# Substitutions in a minibinder against a Fibrobacter ferritin family protein

The target is a ferritin family protein from Fibrobacter sp., possibly a single domain of it: MANVFNAGEVFGIGIQIEKNGRSFYAAAAAKTNNPSSKALFSELANWEGEHVTFFENLRDSLPGGAQQEIEYDPDNIVHLYLKSLADSMVFSSGVKTGLDGLESYSDIIKKALEMEKESVVVYTSMKEIVPENMGKSEIDKLIKEEIKHIGQLTKALNNK

Its site combines hydrophobic helical surfaces, a few acidic side chains and neighboring loops.

The starting binder has 64 residues: DIDSLSEAEQMGILFSKGARIVKAYANGDDSVTFESLAKGLSPKQRKTLEASVTFLMVAARRLQ

Structure prediction before any mutation:
């Protein structure tokens, strides 16, 4: 059987990454008493929510208005792996925010920086694997936004 | 023949190979390696395979 790239499943992963990030930043904002830090985390939570919409729009713009699901994976390996990742979110993410064990503001910022840097790596890799006509230039804009978030967080860490 | 397929079909095959590599790595199965699945690929196809492995590995970390 011929394999056909399933951009919808890739964008679905992006949606979940951004939802997890939104939850992290919302919890960080709630935990933080410093007004400027609370404002920063709230702003970043809002951006993560806009990135959810960004990926939802990319997925909805695929041919047919839905995932382009064709039998491209004869052993169903990609589909089962991606589904396992999605299902394990609930199972392995009994910690919805990712803040457990983070005791200081500095630790929260360092975790946020790690998350943003990982997002740059993930979305750079995503940009490489999606065909040109399936949102590659839009993903590039998203990567640039994530780099701006790294700058904001780095400044916050140094100005604590 | 992967080169005779559409771009979308080639990307699907390369992404599927990436998932097999990542799953084998996670399970300690050393019978499936990057080089075993990259054999015969062009430099561009190898870059896409590398990106597929990177995407899946880092995405898994971010989703934990």

Binder helix 1 meets the target's N-terminal loop and the helix bearing Y81, while binder helix 3 lies along the target from M115 to I129. Every structure and binding effect described here is computed, not measured.

Mutant 1. Under I13F in helix 1 and S36E in helix 2, predicted affinity hardly moves. Binder position 13 trades target N3 for Y72, and binder S16 gains hydrogen bonds to that same loop, with no evident net benefit. Position 36 stays off the interface. Neither substitution is kept.

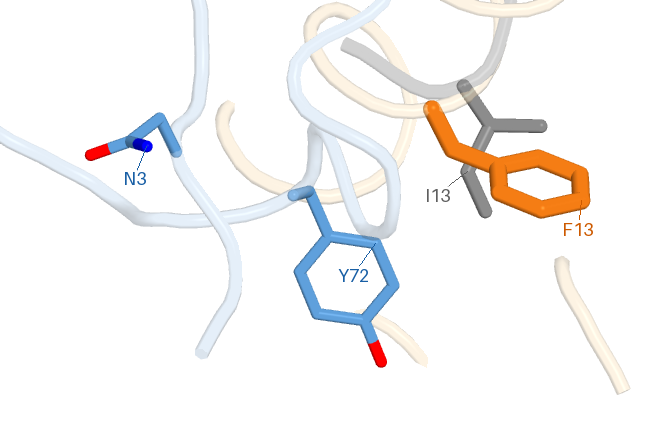
I13F beside target N3 and Y72, with the old side chain gray, the new one orange and target residues blue. Each close-up shows one of several predicted models, with close polar atoms joined by dashes; some don't hold up in repeat predictions, and the text doesn't count them.

Mutant 2. The variant with E9F and V22Y, both in helix 1, loses predicted strength against the working design. Position 9 moves from target V4 to A2, while position 22 still rests against target Y81. The added rings apparently find little extra surface to bury, and both are dropped.

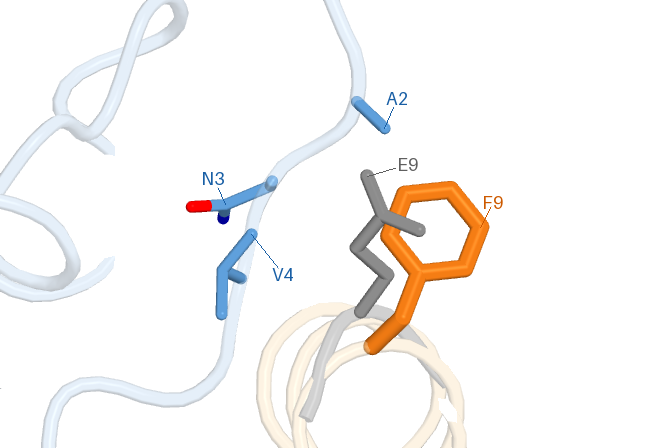
E9F with target A2, N3 and V4.

Mutant 3. If F55V and L63N are applied to helix 3, binding is expected to fall sharply. Binder F55 had nestled among target V10, I13, V122, M126 and I129, and binder L63 against Q16, I17 and L85. The mutant cannot be placed reliably, but a smaller side chain and a polar one plausibly suit these greasy patches poorly.

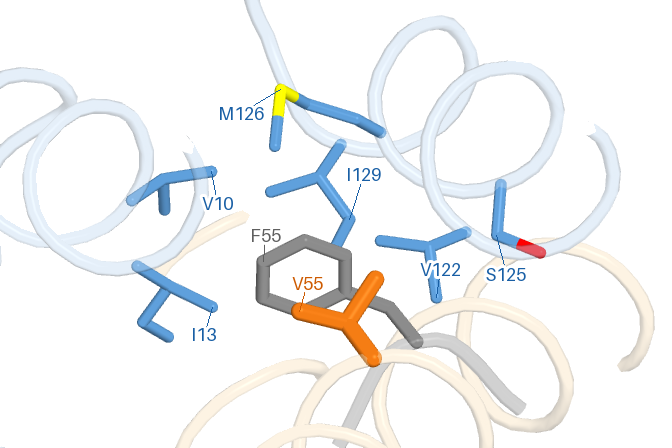
F55V among target V10, I13, V122, S125, M126 and I129.

Mutant 4. The binder is modified through E9D and M11Y in helix 1 and T54S in helix 3, and its predicted affinity falls. Binder Y11 reaches beyond target F5 to I129 and P131, but the smaller D9 and S54 only graze their former partners, target V4 and S125. Binder K47 also leaves target E128. These losses may outweigh the tyrosine's reach.

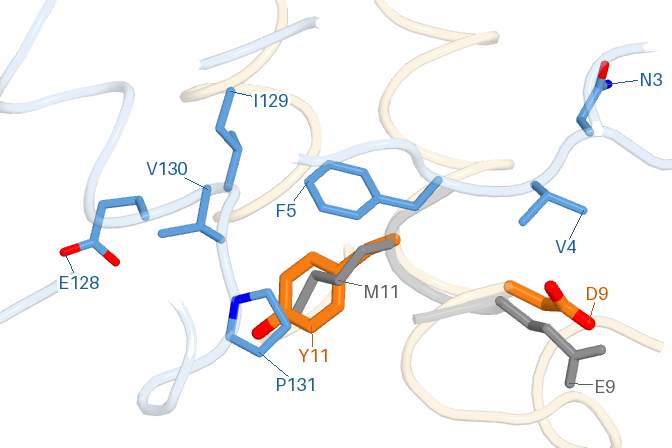
M11Y and E9D with target residues including V4, F5, I129 and P131.

Mutant 5. Consider E9F in helix 1 with K47L and A51L in helix 3: the prediction is much looser binding. No dependable pose emerges. Binder K47 and A51 had both touched target E128, so leucines may crowd that acidic residue while removing a favorable charge, although E9F could also contribute.

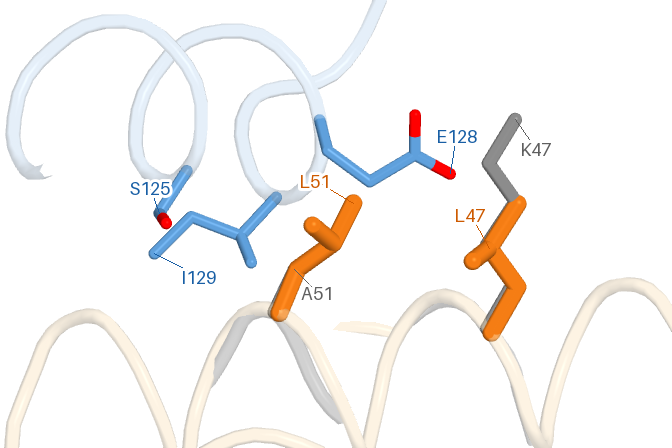
A51L and K47L laid onto the earlier pose, beside target S125, E128 and I129.

Mutant 6. Under A8Y in helix 1 and M57L in helix 3, predicted affinity moves upward. Position 8 exchanges a backbone hydrogen bond with target F5 for packing against A7 and M134, and binder M11 picks up target I129. Binder L57 just brushes target Y81 and L85, so the ring seems the likelier contributor. This becomes the working design.

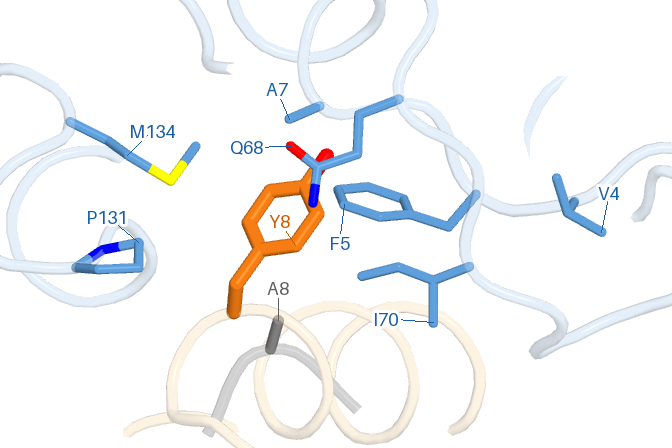
A8Y with target residues including F5, A7, P131 and M134.

Mutant 7. The variant with A26D in helix 1 and R61L and R62Q in helix 3 loses much of the working design's predicted strength. Position 61 gives up its salt bridge with target E118. Binder Q62 hydrogen-bonds to E118 but loses the bond to target S119, while D26 stays peripheral. Neutral side chains probably serve this acidic spot less well than arginines.

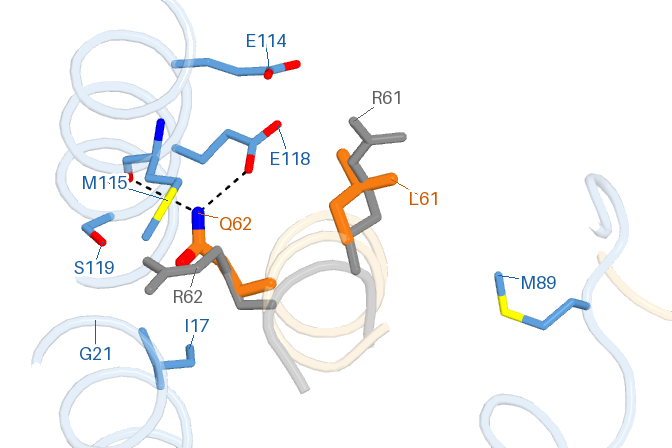
R62Q and R61L with target residues including I17, M115, E118 and S119.

Mutant 8. If F15M in helix 1 and R62D in helix 3 are applied, modelled binding drops steeply. Binder D62 loses the arginine's hydrogen bonds and sets a negative charge beside target E118, where repulsion is likely. Binder M15 also lets go of target V10 and V78, so the two effects cannot be separated.

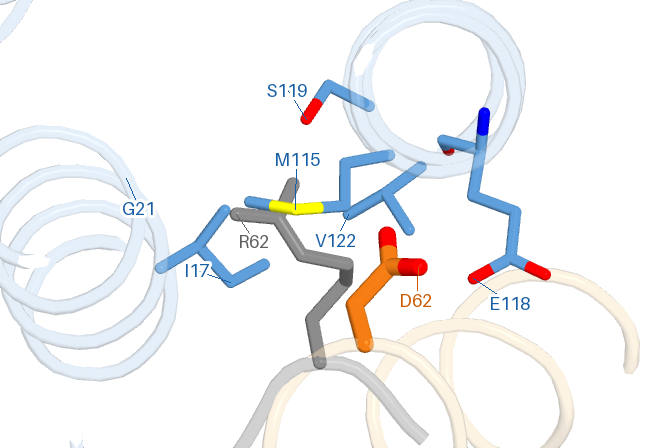
R62D with target I17, G21, M115, E118, S119 and V122.

Mutant 9. The binder is modified through F15V and K23M in helix 1 and T48K in helix 3, and its predicted affinity rises. In a shifted pose, binder V15 retains target F5 and I129 but not V10 or V78, while M23 adds target I77 to Y81. Binder K48 and S16 hydrogen-bond to the backbones of target E128 and F5, respectively. These gains may offset the smaller valine and K48's nearness to positively charged target K136. All three substitutions are carried forward.

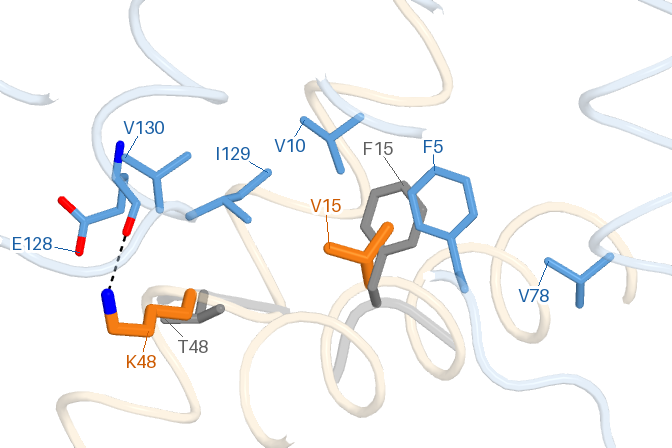
F15V and T48K with target F5, V10, V78, E128, I129 and V130.

Mutant 10. Consider S42N in a binder loop with E50K in helix 3: predicted binding is about that of the working design. Neither position holds a lasting target contact before or after, which probably explains the indifference. Neither substitution is kept.

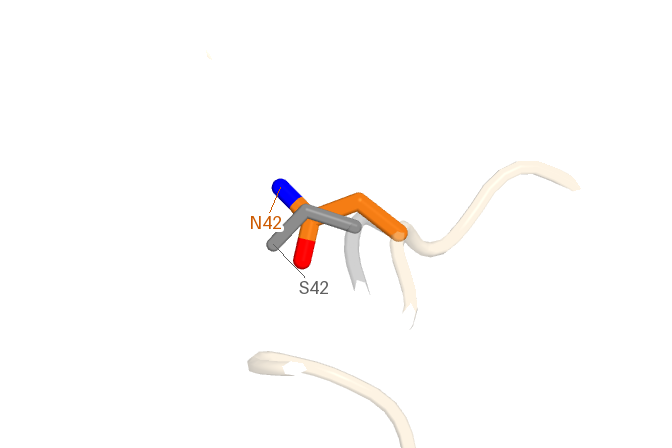
S42N, with no target residue near enough to draw.

Mutant 11. Under L37E in helix 2 and A60K in helix 3, computed affinity moves upward. Binder K60 lies against target L85, which alanine only grazed, presumably using its long hydrocarbon stem. Binder E37 merely skims target Y72, but S16, R20 and V22 gain packing on target Y72, I77 and Y81, so the benefit may be partly indirect. This becomes the working design.

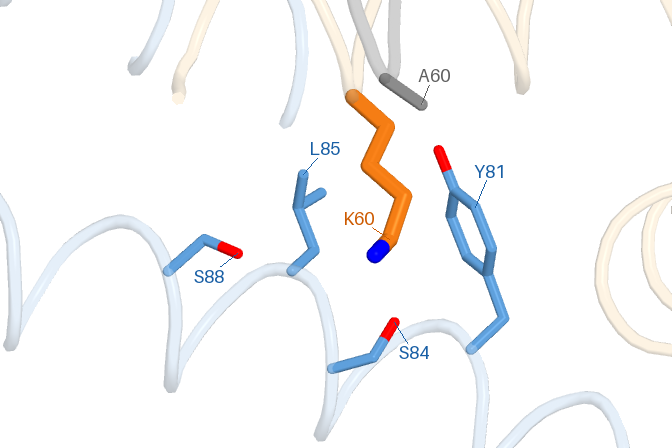
A60K with target Y81, S84, L85 and S88.

Mutant 12. The variant with Y8F in helix 1 and K60R in helix 3 loses a great deal of predicted strength. Binder Y8 had sat among target P63, A66, P131 and M134 and hydrogen-bonded to N133. Now the pose shifts, and neither new residue keeps a stable contact. The tyrosine hydroxyl may be an anchor, though the bulkier arginine could also disturb the fit.

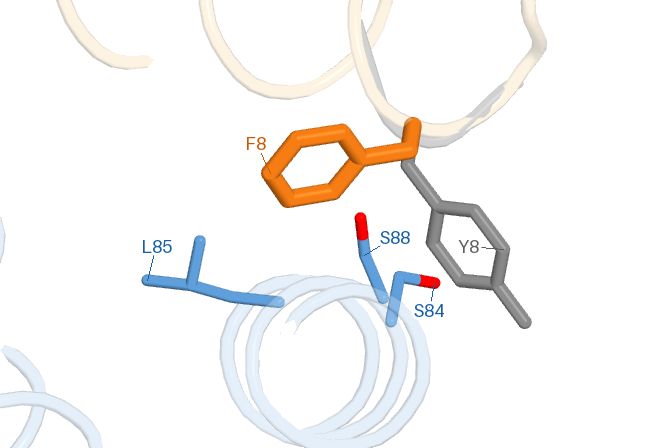
Y8F, with the old binder laid onto the new pose, and target S84, L85 and S88.

Mutant 13. If E7I and V15L are applied to helix 1, binding is expected to go far down. Position 7 still touches target P131, and binder L15 adds target I129 to F5, so their own contacts do not explain it. Losses nearby might: binder Y8 leaves target A66, M11 leaves target M134, and S16 loses its bond to target F5.

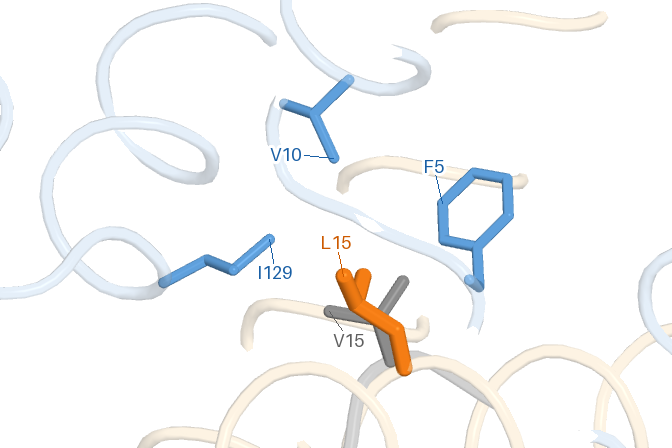
V15L with target F5, V10 and I129.

Mutant 14. Helix 1 is modified through G12H and I13F, and predicted affinity falls sharply. Binder H12 presses on target F5, which glycine scarcely reached, and F13 loosens from target Y72. The pose shifts, breaking binder S16's bond to F5. Since I13F is tolerated in mutant 1, albeit in an earlier design, crowding by histidine is the likelier cause.

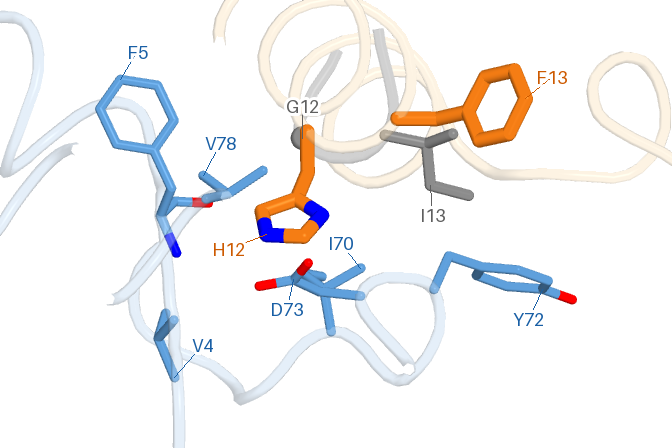
G12H and I13F with target V4, F5, I70, Y72, D73 and V78.

Mutant 15. Consider E7F in helix 1 with A51D and S52E in helix 3: the prediction is far looser binding. The complex has no trustworthy arrangement. In the working design, positions 51 and 52 face target S125, E128 and I129, so new acids there plausibly clash with E128's charge. The effect of E7F, beside target P131, is unresolved.

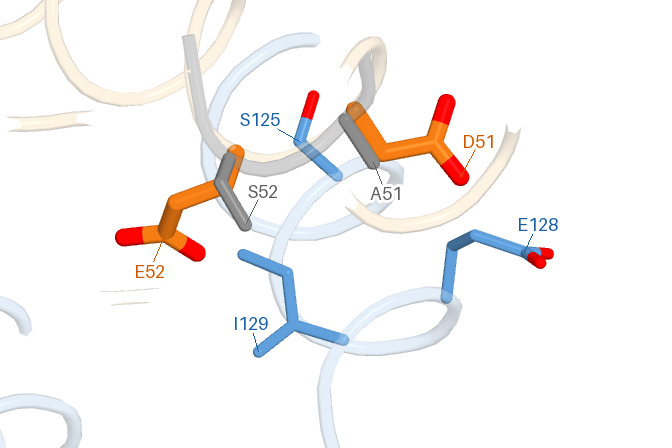
A51D and S52E laid onto the earlier pose, beside target S125, E128 and I129.

Mutant 16. Under G12H and M23K in helix 1 and E50K in helix 3, predicted affinity moves downward. Binder H12 gains a hydrogen bond to the backbone of target F5, but K17 and A19 lose target Y72 and F5. Position 23 keeps target I77 while losing L80 and Y81. Position 50 still touches nothing steadily, so the helix 1 substitutions are probably responsible.

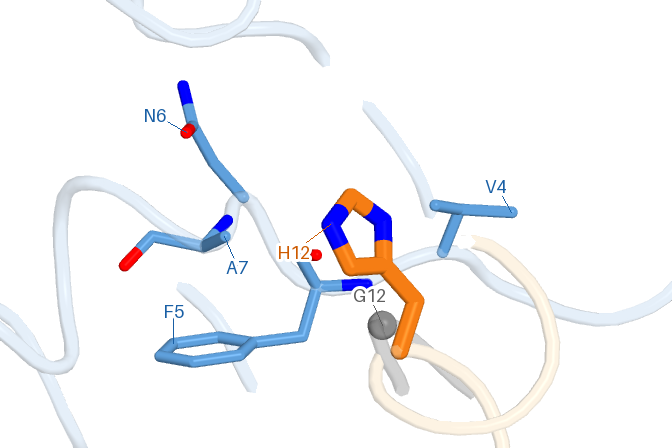
G12H with target V4, F5, N6 and A7.

The best design is mutant 11, which carries A8Y, F15V, K23M, L37E, T48K, M57L and A60K and is predicted to bind far better than the start: DIDSLSEYEQMGILVSKGARIVMAYANGDDSVTFESEAKGLSPKQRKKLEASVTFLLVAKRRLQ

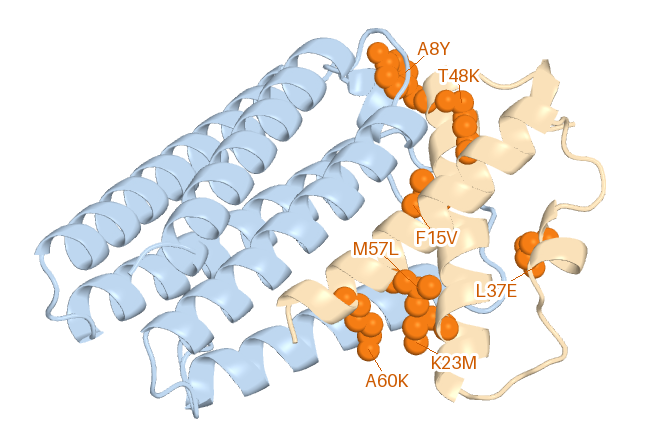
The final complex, with the target pale blue, the binder pale orange and side chains that differ from the start as orange spheres.

On binder helix 3, the predictions favor large hydrophobic residues at 55 and 63, arginines at 61 and 62 beside target E118, and lysines at 48 and 60 that reach the target's E128 backbone and L85. On binder helix 1, they favor tyrosine at 8 against the target's P131 to M134 loop, compact G12 and V15 beside target F5, and methionine at 23 against target I77, L80 and Y81. They disfavor acids facing target E118 or E128, shrinking the hydrophobic anchors of helix 3 or making them polar, and added bulk at binder position 12. Because every mutant combines substitutions, each preference for a single position remains an inference.